Tuning an antibody against an NB-ARC domain-containing protein

The target, an NB-ARC domain-containing protein from the grass family (Poaceae): MERFTKEQEYALHFLVSLQQILFLNLSKLQSLPEGLQKHTNLKQLVVVSCPVVRSLPEDGLPKSLQELNVCHCGNAELKQQCEGLVGTIPKIILEL

The starting antibody Fv, numbered sequentially along each chain: VH: QVQLVQSGGGVVQPGRSLKLSCLASGYTFTYFIMNWVKQRPGRGLEWIGRIRISDGRIHYNQDFKDRFTISRDKSKNTLYLQMNSLRPEDTAVYYCARQLNAHLDDWGQGTLVTVSS VL: DIQMTQSPSTLSASVGDRVTITCKASENINYNLSWYQQKPGKAPKLLIYGADDLQTGVPSRFSGSGSGTDFTLTISSLQPDDFATYYCGQFYERPFTFGQGTKVEVK

The predicted pose of the binder on its target:
């Protein structure tokens, strides 16, 4: 899966009780879904081994987020954006 | 240090066009979303739109979409605002601003545009 | 569109005063509220993001609170450098919108 459709993003929006979202080993995933800032119960976002994800969602991440794990992605753009969130999100894990 | 240096303003007659520039330095320009914000004299701030620099994806405030165009030149680290069919109510200071997450963390100095007969 | 309404429009205060500015959103915006300071002839400057998170380099006398629709910016002990206009802004839902501003001026 390379991108989320608007229908998939809309469906994810209705899952407001979600506390964890994991993207693991998705070699073709180019972007994360939009609308995550509206998920007030989301505690953990994991993006591991997703080498072509270049950026965080345009509308940002929810304040409820306790952990952002971005390992083995290798993208400098994504890393710099996550570094800008240090101090905002309690736990940020970045792969070097 | 992040710096956003603006240029391209001036006094123009109604119906004319003007292109504003915002030169970015001190960070990797292509990694961020950039916004334009309007401020009329004695009035508050009004969001015009934004562009994701990497791929050119744009979102406009519908109030501006028909006359204003956001663009960028990645090789020159420059953000642009093309303003067409200018009206007296377009008289304002125009700011470029860098988006970090869901807020505008760095702002240019502003560019005054005056539309006057 | 989400309307942002600030109170008061103008506030007269003295150095050392505790200053409170409120911002009300017409819809629930969770915590997606930022506060900006603007001095005459200058660009706005980010103070607070995420309703209550202090931007790097902003003095600790500034604080933010609130969630949902009702938000507050507080200056615990007003300093001469703090006479300015303050704006709230929401980046929760497009079009992004700002409050009309609150001018804090010398009493």
């Amino acid at each position: 899966m390379e991108r989320f459709t608007k229908e998939q993003e809309y469906a994810l929006h209705f899952l407001v009780s979600l506390q964890q979202i994991l993207f693991l080993n998705l070699s073709k995933l180019q972007s994360l879904p939009e609308g995550l800032q509206k998920h007030t119960n989301l505690k953990q976002l994991v993006v591991v081994s997703c080498p072509v994800v270049r950026s965080l969602p345009e509308d940002g991440l929810p304040k409820s987020l306790q952990e952002l794990n971005v390992c083995h992605c290798g993208n400098a753009e994504l890393k710099q954006q996550c570094e800008g969130l240090v101090g905002t999100i309690p736990k940020i894990i970045l792969e070097l | 240090q992040v710096q956003l240096v603006q240029s391209g303003g001036g006094v123009v007659q109604p119906g004319r066009s003007l292109k504003l520039s915002c030169l970015a330095s001190g960070y990797t320009f292509t990694y961020f979303i950039m916004n334009w914000v309007k401020q009329r004299p004695g009035r508050g701030l009004e969001w015009i739109g934004r562009i994701r620099i990497s791929d050119g994806r744009i979102h406009y405030n519908q109030d501006f979409k028909d006359r204003f165009t956001i663009s960028r030149d990645k090789s020159k680290n420059t953000l642009y605002l093309q303003m067409n069919s200018l009206r007296p109510e377009d008289t304002a200071v125009y700011y470029c601003a860098r988006q970090l997450n869901a807020h505008l963390d760095d702002w240019g100095q502003g560019t005054l545009v005056t539309v006057s007969s | 569109d989400i309307q942002m309404t600030q109170s008061p429009s103008t506030l007269s205060a003295s150095v050392g005063d505790r200053v409170t500015i409120t911002c009300k959103a017409s819809e629930n915006i969770n915590y997606n509220l930022s506060w900006y300071q603007q001095k005459p002839g200058k660009a706005p400057k980010l103070l607070i993001y995420g309703a209550d998170d202090l931007q790097t380099g902003v003095p600790s006398r500034f604080s933010g609170s609130g969630s949902g629709t009702d938000f507050t910016l507080t200056i615990s002990s007003l300093q001469p450098d703090d006479f300015a206009t303050y704006y709230c802004g929401q980046f929760y839902e497009r079009p992004f919108t700002f409050g009309q501003g609150t001018k804090v001026e010398v009493k």

Every structure and binding effect here is computed rather than measured.

1. Problem: The starting design, our first reference, has no reliable pose, so its contacts are unknown. A variant combines heavy-chain p.Tyr31Ala (CDR-H1) and p.Arg57Trp (CDR-H2) with light-chain p.Gly50Tyr and p.Asp52Trp (CDR-L2). Would dropping it mean missing a better binder? Solution: No, drop it; predicted binding declines. The added aromatics yield no settled pose, so contacts cannot explain the loss.

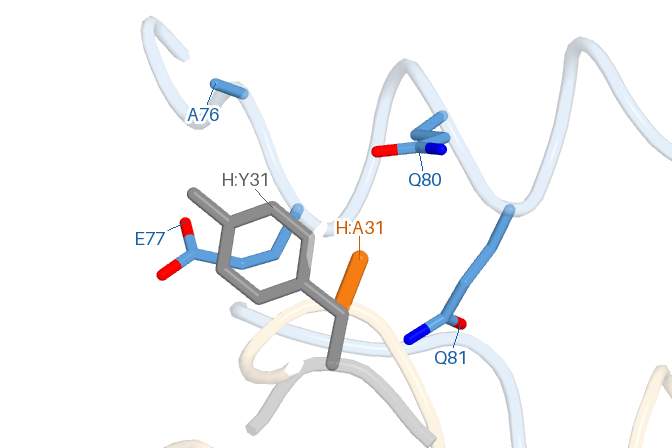
Heavy-chain p.Tyr31Ala with target Ala76, Glu77, Gln80 and Gln81; old side chains are gray, new ones orange and target residues blue. Only one of the repeated predictions is pictured each time, with dashes for its possible hydrogen bonds; a bond that most other predictions lack is treated as absent in the text.

2. Problem: With the reference's contacts still unknown, rate heavy-chain p.Tyr31Arg plus light-chain p.Phe96Tyr (CDR-L3) as positive, negative or null for affinity. Solution: Negative, by prediction. The pair adds a charge and a hydroxyl, but placement remains too uncertain to say why it suffers.

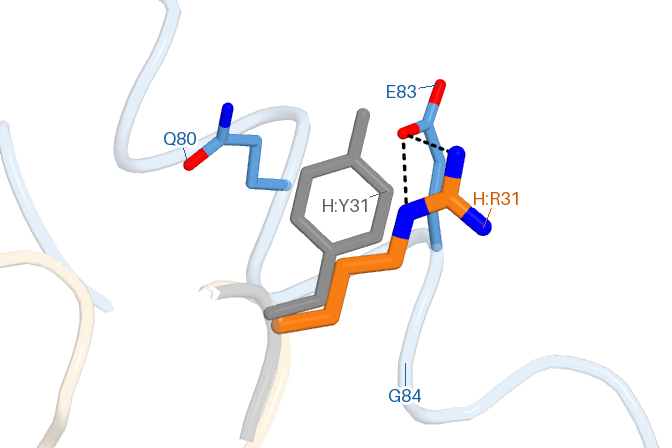
Heavy-chain p.Tyr31Arg with target Gln80, Glu83 and Gly84, the old binder laid onto the new pose.

3. Problem: Light-chain Asp53, in CDR-L2, has no known partner. Does p.Asp53Ser improve complementarity with the target? Solution: No, modelled binding worsens. Serine removes a negative charge, but no dependable pose shows whether that matters.

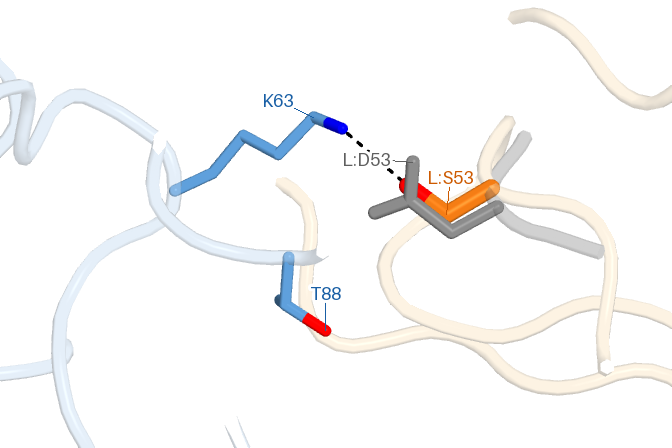
Light-chain p.Asp53Ser with target Lys63 and Thr88.

4. Problem: Heavy-chain Thr28 (CDR-H1) and Arg50 (CDR-H2) likewise lack assigned contacts. Would a variant with p.Thr28Tyr and p.Arg50Asn bind more weakly than the reference, or more strongly? Solution: More weakly, the prediction says. The complex stays ill-defined, leaving the cause open.

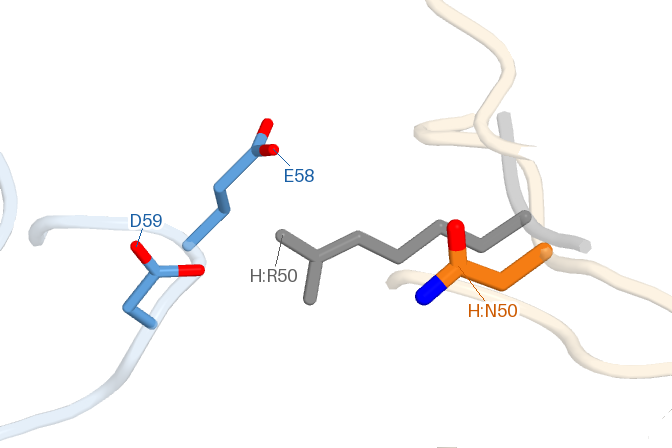
Heavy-chain p.Arg50Asn with target Glu58 and Asp59.

5. Problem: Heavy-chain Ile33 is a hydrophobic CDR-H1 residue whose neighbors on the target are unknown. Does p.Ile33Thr disrupt association? Solution: No, predicted association is promoted, and this becomes the reference. A credible pose appears, with Thr33 packing against target Glu58 and hydrogen-bonding to it. Threonine keeps isoleucine's branched shape while adding a hydroxyl, which probably makes it a better neighbor for a carboxylate.

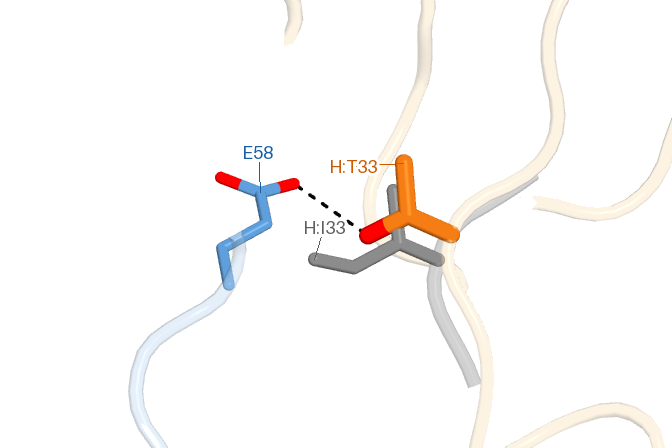
Heavy-chain p.Ile33Thr with target Glu58.

6. Problem: Light-chain framework Tyr49 packs against and hydrogen-bonds to target Thr88, while Tyr92 (CDR-L3) leans on target Lys38. Would discarding p.Tyr49Gln with p.Tyr92Asp cost us a better binder? Solution: No, predicted binding is about the same, so the reference stays. Asp92 gains a salt bridge to Lys38 and a backbone hydrogen bond with target Gln37, but Gln49 only grazes Thr88. With contacts also shifting along the heavy chain, gains and losses may cancel.

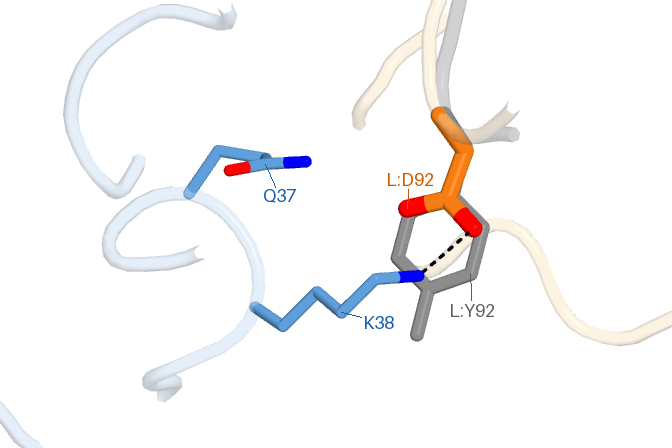
Light-chain p.Tyr92Asp with target Gln37 and Lys38.

7. Problem: Light-chain Tyr31 (CDR-L1) rests against target Lys63, and Tyr49 against target Thr88. Is p.Tyr31Gly with p.Tyr49Gln positive, negative or null for affinity? Solution: Positive, as computed, and both mutations enter the reference. Gly31 hardly reaches Lys63, while Gln49 now preserves the packing and hydrogen bond at Thr88. In CDR-H3, Leu100 settles against target Gly84, and Asn101 packs on target Leu85 and hydrogen-bonds to the backbone of target Leu61. Shedding bulk may let that loop seat better, though neither mutation is tested alone.

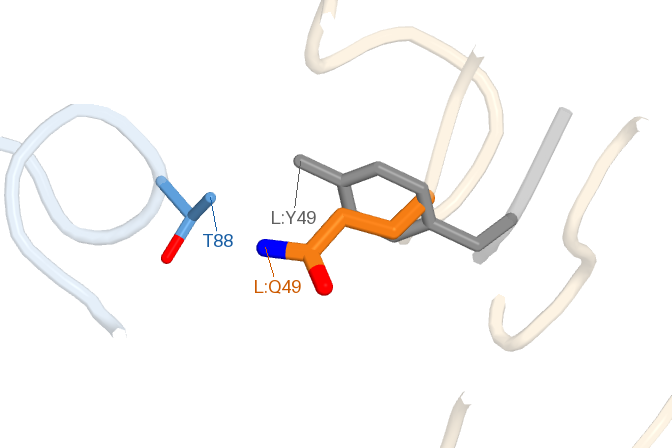
Light-chain p.Tyr49Gln with target Thr88.

8. Problem: Heavy-chain Asn101 holds the target's Leu61 backbone and touches its Leu85. Does p.Asn101Arg improve the fit? Solution: No, predicted binding worsens, and the reference stands. Arginine keeps the Leu85 contact but loses the hydrogen bond. The site seems to suit a short, neutral amide that can meet the backbone at close range.

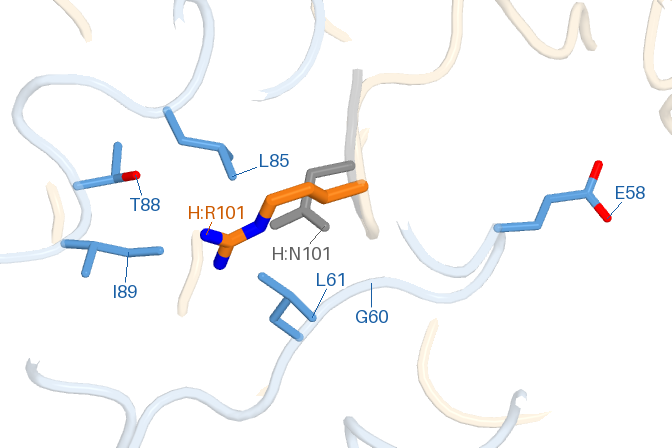
Heavy-chain p.Asn101Arg with target Glu58, Gly60, Leu61 and Leu85.

9. Problem: Light-chain Gly31 skims target Lys63, and Arg94 (CDR-L3) forms a salt bridge with target Asp59. Is binding weaker or stronger with p.Gly31Ala and p.Arg94Asn? Solution: Weaker, in the model, so neither is kept. Ala31 packs against Lys63, but Asn94 has no lasting partner. Heavy-chain Arg57 also loses its salt bridge to target Glu58 and lies near the like-charged target Lys6. Poorer charge pairing plausibly outweighs the added packing.

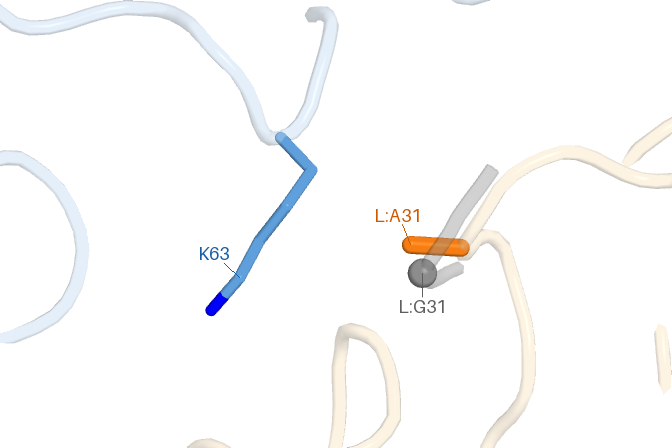
Light-chain p.Gly31Ala with target Lys63.

10. Problem: Heavy-chain Thr30 brushes target Glu77, and Asn101 bonds to the target's Leu61 backbone. Light-chain Asn30 packs on target Thr40, and Asn32 lightly touches target Gln37, Leu61 and Lys63. Do heavy-chain p.Thr30Val and p.Asn101Ile, with light-chain p.Asn30Leu and p.Asn32Ala, disrupt association? Solution: Yes, predicted association is severely disrupted, and the reference remains. No trustworthy pose survives. Every replacement is nonpolar, and isoleucine's side chain cannot bond to Leu61, but the blame cannot be apportioned.

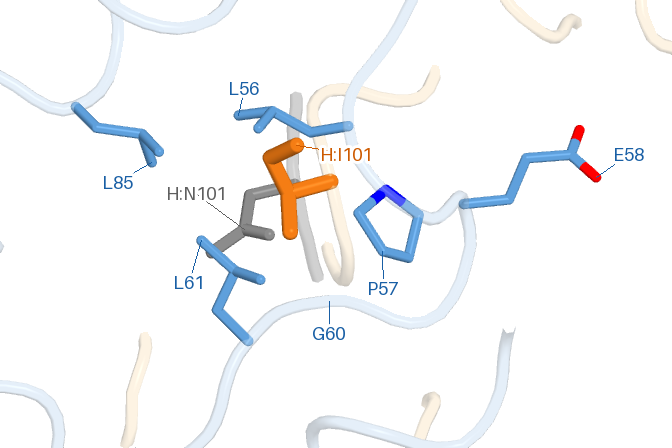
Heavy-chain p.Asn101Ile with target Glu58, Gly60, Leu61 and Leu85.

11. Problem: Heavy-chain Tyr31 lies against target Ala76, Glu77 and Gln80, with a backbone hydrogen bond to Gln81; Arg50 forms salt bridges with target Glu58 and Asp59. Light-chain Asn30 contacts target Thr40, and Phe91 grazes Asp59. Would we miss a better binder by dropping heavy-chain p.Tyr31Arg and p.Arg50Ile with light-chain p.Asn30Gly and p.Phe91Leu? Solution: No, drop them; computed binding falls steeply. The pose becomes unreliable, perhaps because aromatic packing and a charge partner for the acidic loop vanish together.

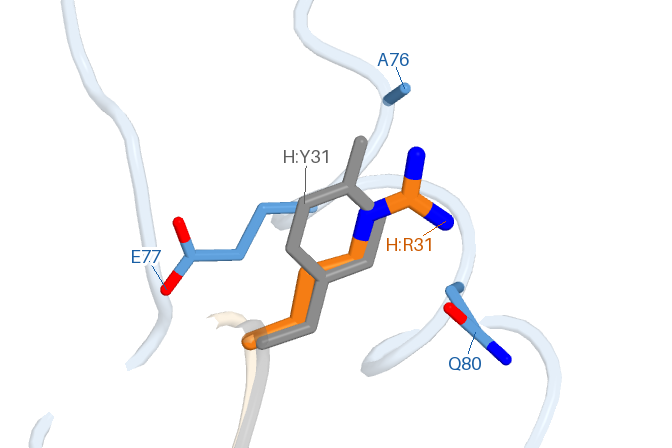
Heavy-chain p.Tyr31Arg with target Ala76, Glu77 and Gln80, the variant laid onto the earlier design's pose.

12. Problem: Heavy-chain Tyr31 packs on the target helix around Gln80, while Ile58 has no steady contact. Light-chain Gly31 skims target Lys63, and Gln49 bonds to target Thr88. How do heavy-chain p.Tyr31Arg and p.Ile58Thr, with light-chain p.Gly31Asn and p.Gln49Tyr, rate for affinity? Solution: Strongly negative, by prediction, and none is kept. Again the pose is lost. Removing heavy-chain Tyr31 is a recurring suspect, although other mutations always accompany it.

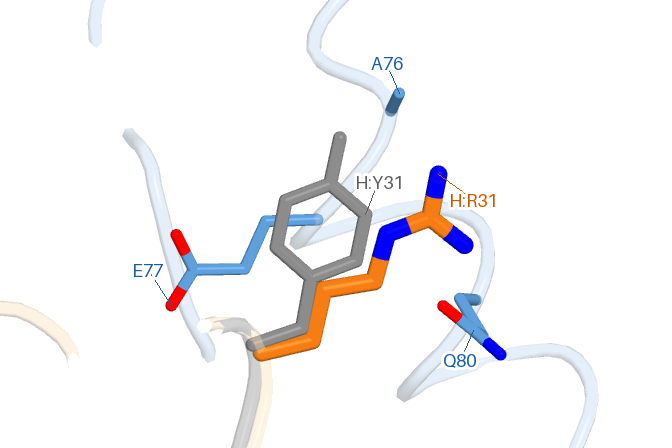
Heavy-chain p.Tyr31Arg with target Ala76, Glu77 and Gln80, the variant overlaid on the earlier design's pose.

13. Problem: Light-chain Asn32 sits loosely by target Gln37, Leu61 and Lys63, and Asp52 forms a salt bridge with Lys63. Do p.Asn32Ser and p.Asp52Asn improve complementarity? Solution: No, modelled binding is essentially unchanged, as is the reference. Ser32 falls out of contact, Asn52 hydrogen-bonds to Lys63, and heavy-chain Leu100 gains packing on target Leu85. A neutral partner for the lysine appears adequate here.

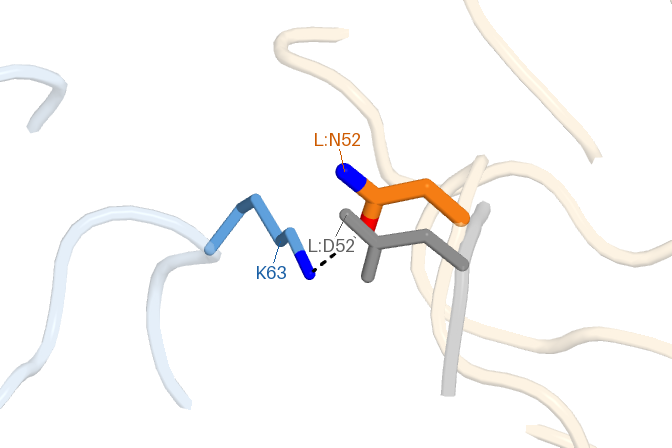
Light-chain p.Asp52Asn with target Lys63.

14. Problem: Light-chain Asn30 packs against target Thr40; Asp53 pairs with target Lys63 and rests on Thr88. Would p.Asn30Gly with p.Asp53Lys weaken binding or strengthen it? Solution: Weaken it, the calculation suggests, so the reference holds. Gly30 loses its contact, Lys53 only brushes target Gly87 and Thr88, and light-chain Gly50 loses a backbone hydrogen bond with Lys63. Placing a positive charge near that lysine may hurt, as may the lost Thr40 packing.

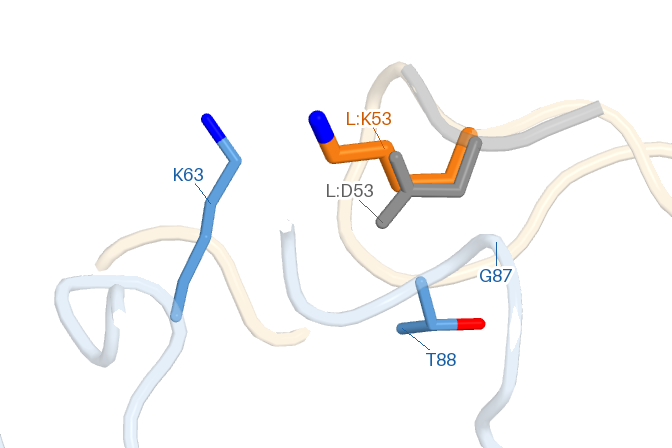
Light-chain p.Asp53Lys with target Lys63, Gly87 and Thr88.

15. Problem: Heavy-chain Asp105 (CDR-H3) has no steady target contact, while light-chain Asp53 meets target Lys63 and Thr88. Does heavy-chain p.Asp105Lys with light-chain p.Asp53Asn disrupt association? Solution: No, predicted association is greatly promoted, giving a new reference. Asn53 trades the salt bridge for hydrogen bonds to the target backbone at Gly87 and Thr88, which its amide can donate and aspartate cannot. Heavy-chain Thr28, Phe32 and Ala102 gain contacts with target Gln80, Gln81 and Asp59, respectively. Lys105 has no steady partner but could act indirectly, so the credit remains with the pair.

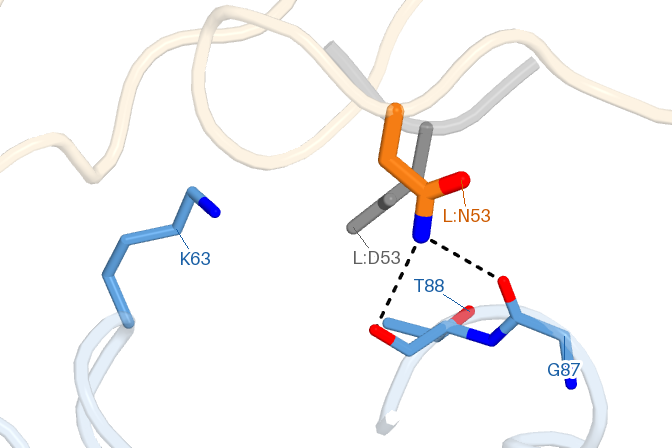
Light-chain p.Asp53Asn with target Lys63, Gly87 and Thr88.

16. Problem: In CDR-H3, Ala102 packs on target Asp59 and His103 has no steady partner. In CDR-L2, Gly50 grazes target Lys63 and Leu54 makes no lasting contact. Would dropping heavy-chain p.Ala102Gln and p.His103Asp with light-chain p.Gly50Pro and p.Leu54Asp mean missing a better binder? Solution: Yes, keep them; predicted binding improves, and this becomes the reference. Gln102 packs on target Gln37 and bonds to the Leu61 backbone, Asp103 forms a salt bridge with Lys63, and light-chain Asn32 bonds to the Gln37 and Lys63 backbones. Pro50 and Asp54 make no steady contact. The gains apparently outweigh the light chain's lost links from Gln49 to Thr88, Asp52 to Lys63 and Asn53 to Gly87, though no mutation is isolated.

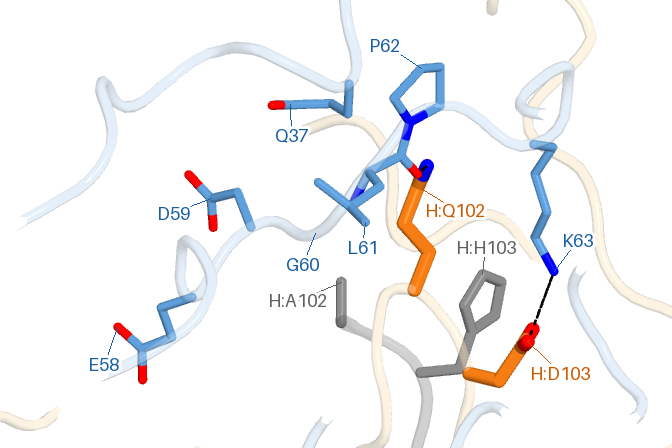
Heavy-chain p.Ala102Gln and p.His103Asp with target Gln37, Asp59, Leu61 and Lys63.

17. Problem: Heavy-chain Arg52 (CDR-H2) packs against target Glu58 and forms a salt bridge with it; light-chain Leu33 (CDR-L1) barely reaches target Lys63. Rate heavy-chain p.Arg52Lys with light-chain p.Leu33Ile for affinity. Solution: Null, by prediction, so the reference stays. Lys52 lets go of Glu58, while Ile33 gains a backbone hydrogen bond with Lys63. These may offset each other.

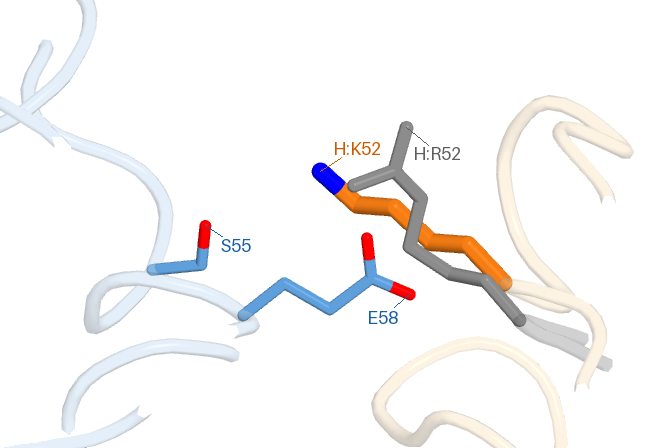
Heavy-chain p.Arg52Lys with target Ser55 and Glu58.

The best design is variant 16, predicted to bind far better than the start and with a confidently modelled interface. It carries heavy-chain p.Ile33Thr, p.Ala102Gln, p.His103Asp and p.Asp105Lys, and light-chain p.Tyr31Gly, p.Tyr49Gln, p.Gly50Pro, p.Asp53Asn and p.Leu54Asp.

Its sequence: VH: QVQLVQSGGGVVQPGRSLKLSCLASGYTFTYFTMNWVKQRPGRGLEWIGRIRISDGRIHYNQDFKDRFTISRDKSKNTLYLQMNSLRPEDTAVYYCARQLNQDLKDWGQGTLVTVSS VL: DIQMTQSPSTLSASVGDRVTITCKASENINGNLSWYQQKPGKAPKLLIQPADNDQTGVPSRFSGSGSGTDFTLTISSLQPDDFATYYCGQFYERPFTFGQGTKVEVK

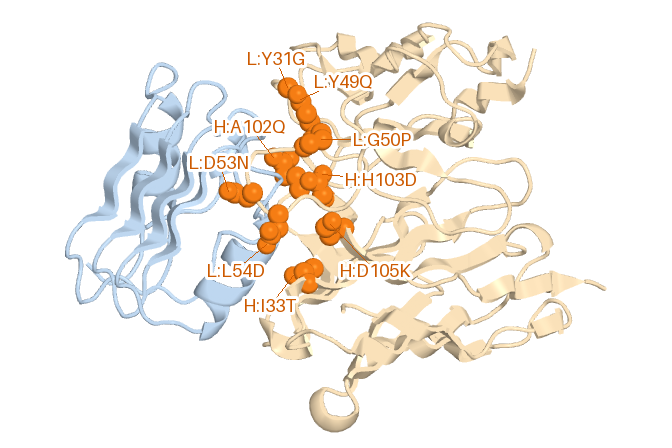
The final complex, target pale blue and binder pale orange, with side chains that differ from the start as orange spheres.

What does this target want from a binder? The predictions favor polar and charged partners for its loop from Glu58 to Lys63. Glu58 takes a hydroxyl from heavy-chain Thr33 and positive charge from Arg50, Arg52 and Arg57, with Arg50 also serving Asp59. The Leu61 backbone takes amides at heavy-chain 101 and 102, and Lys63 takes an acid at heavy-chain 103, with polar support from light-chain Asn32 and Ser34.

Around that loop, the models favor aromatics at heavy-chain 31 and 32 against the helix bearing Gln80, Leu100 against Gly84 and Leu85, and light-chain Tyr92 against Gln37 and Lys38. Glycine at light-chain 31 and asparagine at light-chain 53 also belong to improved variants, though neither is tested alone.

On single-mutation evidence, the predictions argue against isoleucine at heavy-chain 33, arginine at heavy-chain 101 and, in the starting design, serine at light-chain 53. More tentatively, they discourage replacing heavy-chain Tyr31, removing heavy-chain Arg50 or light-chain Arg94, placing lysine at light-chain 53, and turning several polar contacts hydrophobic at once.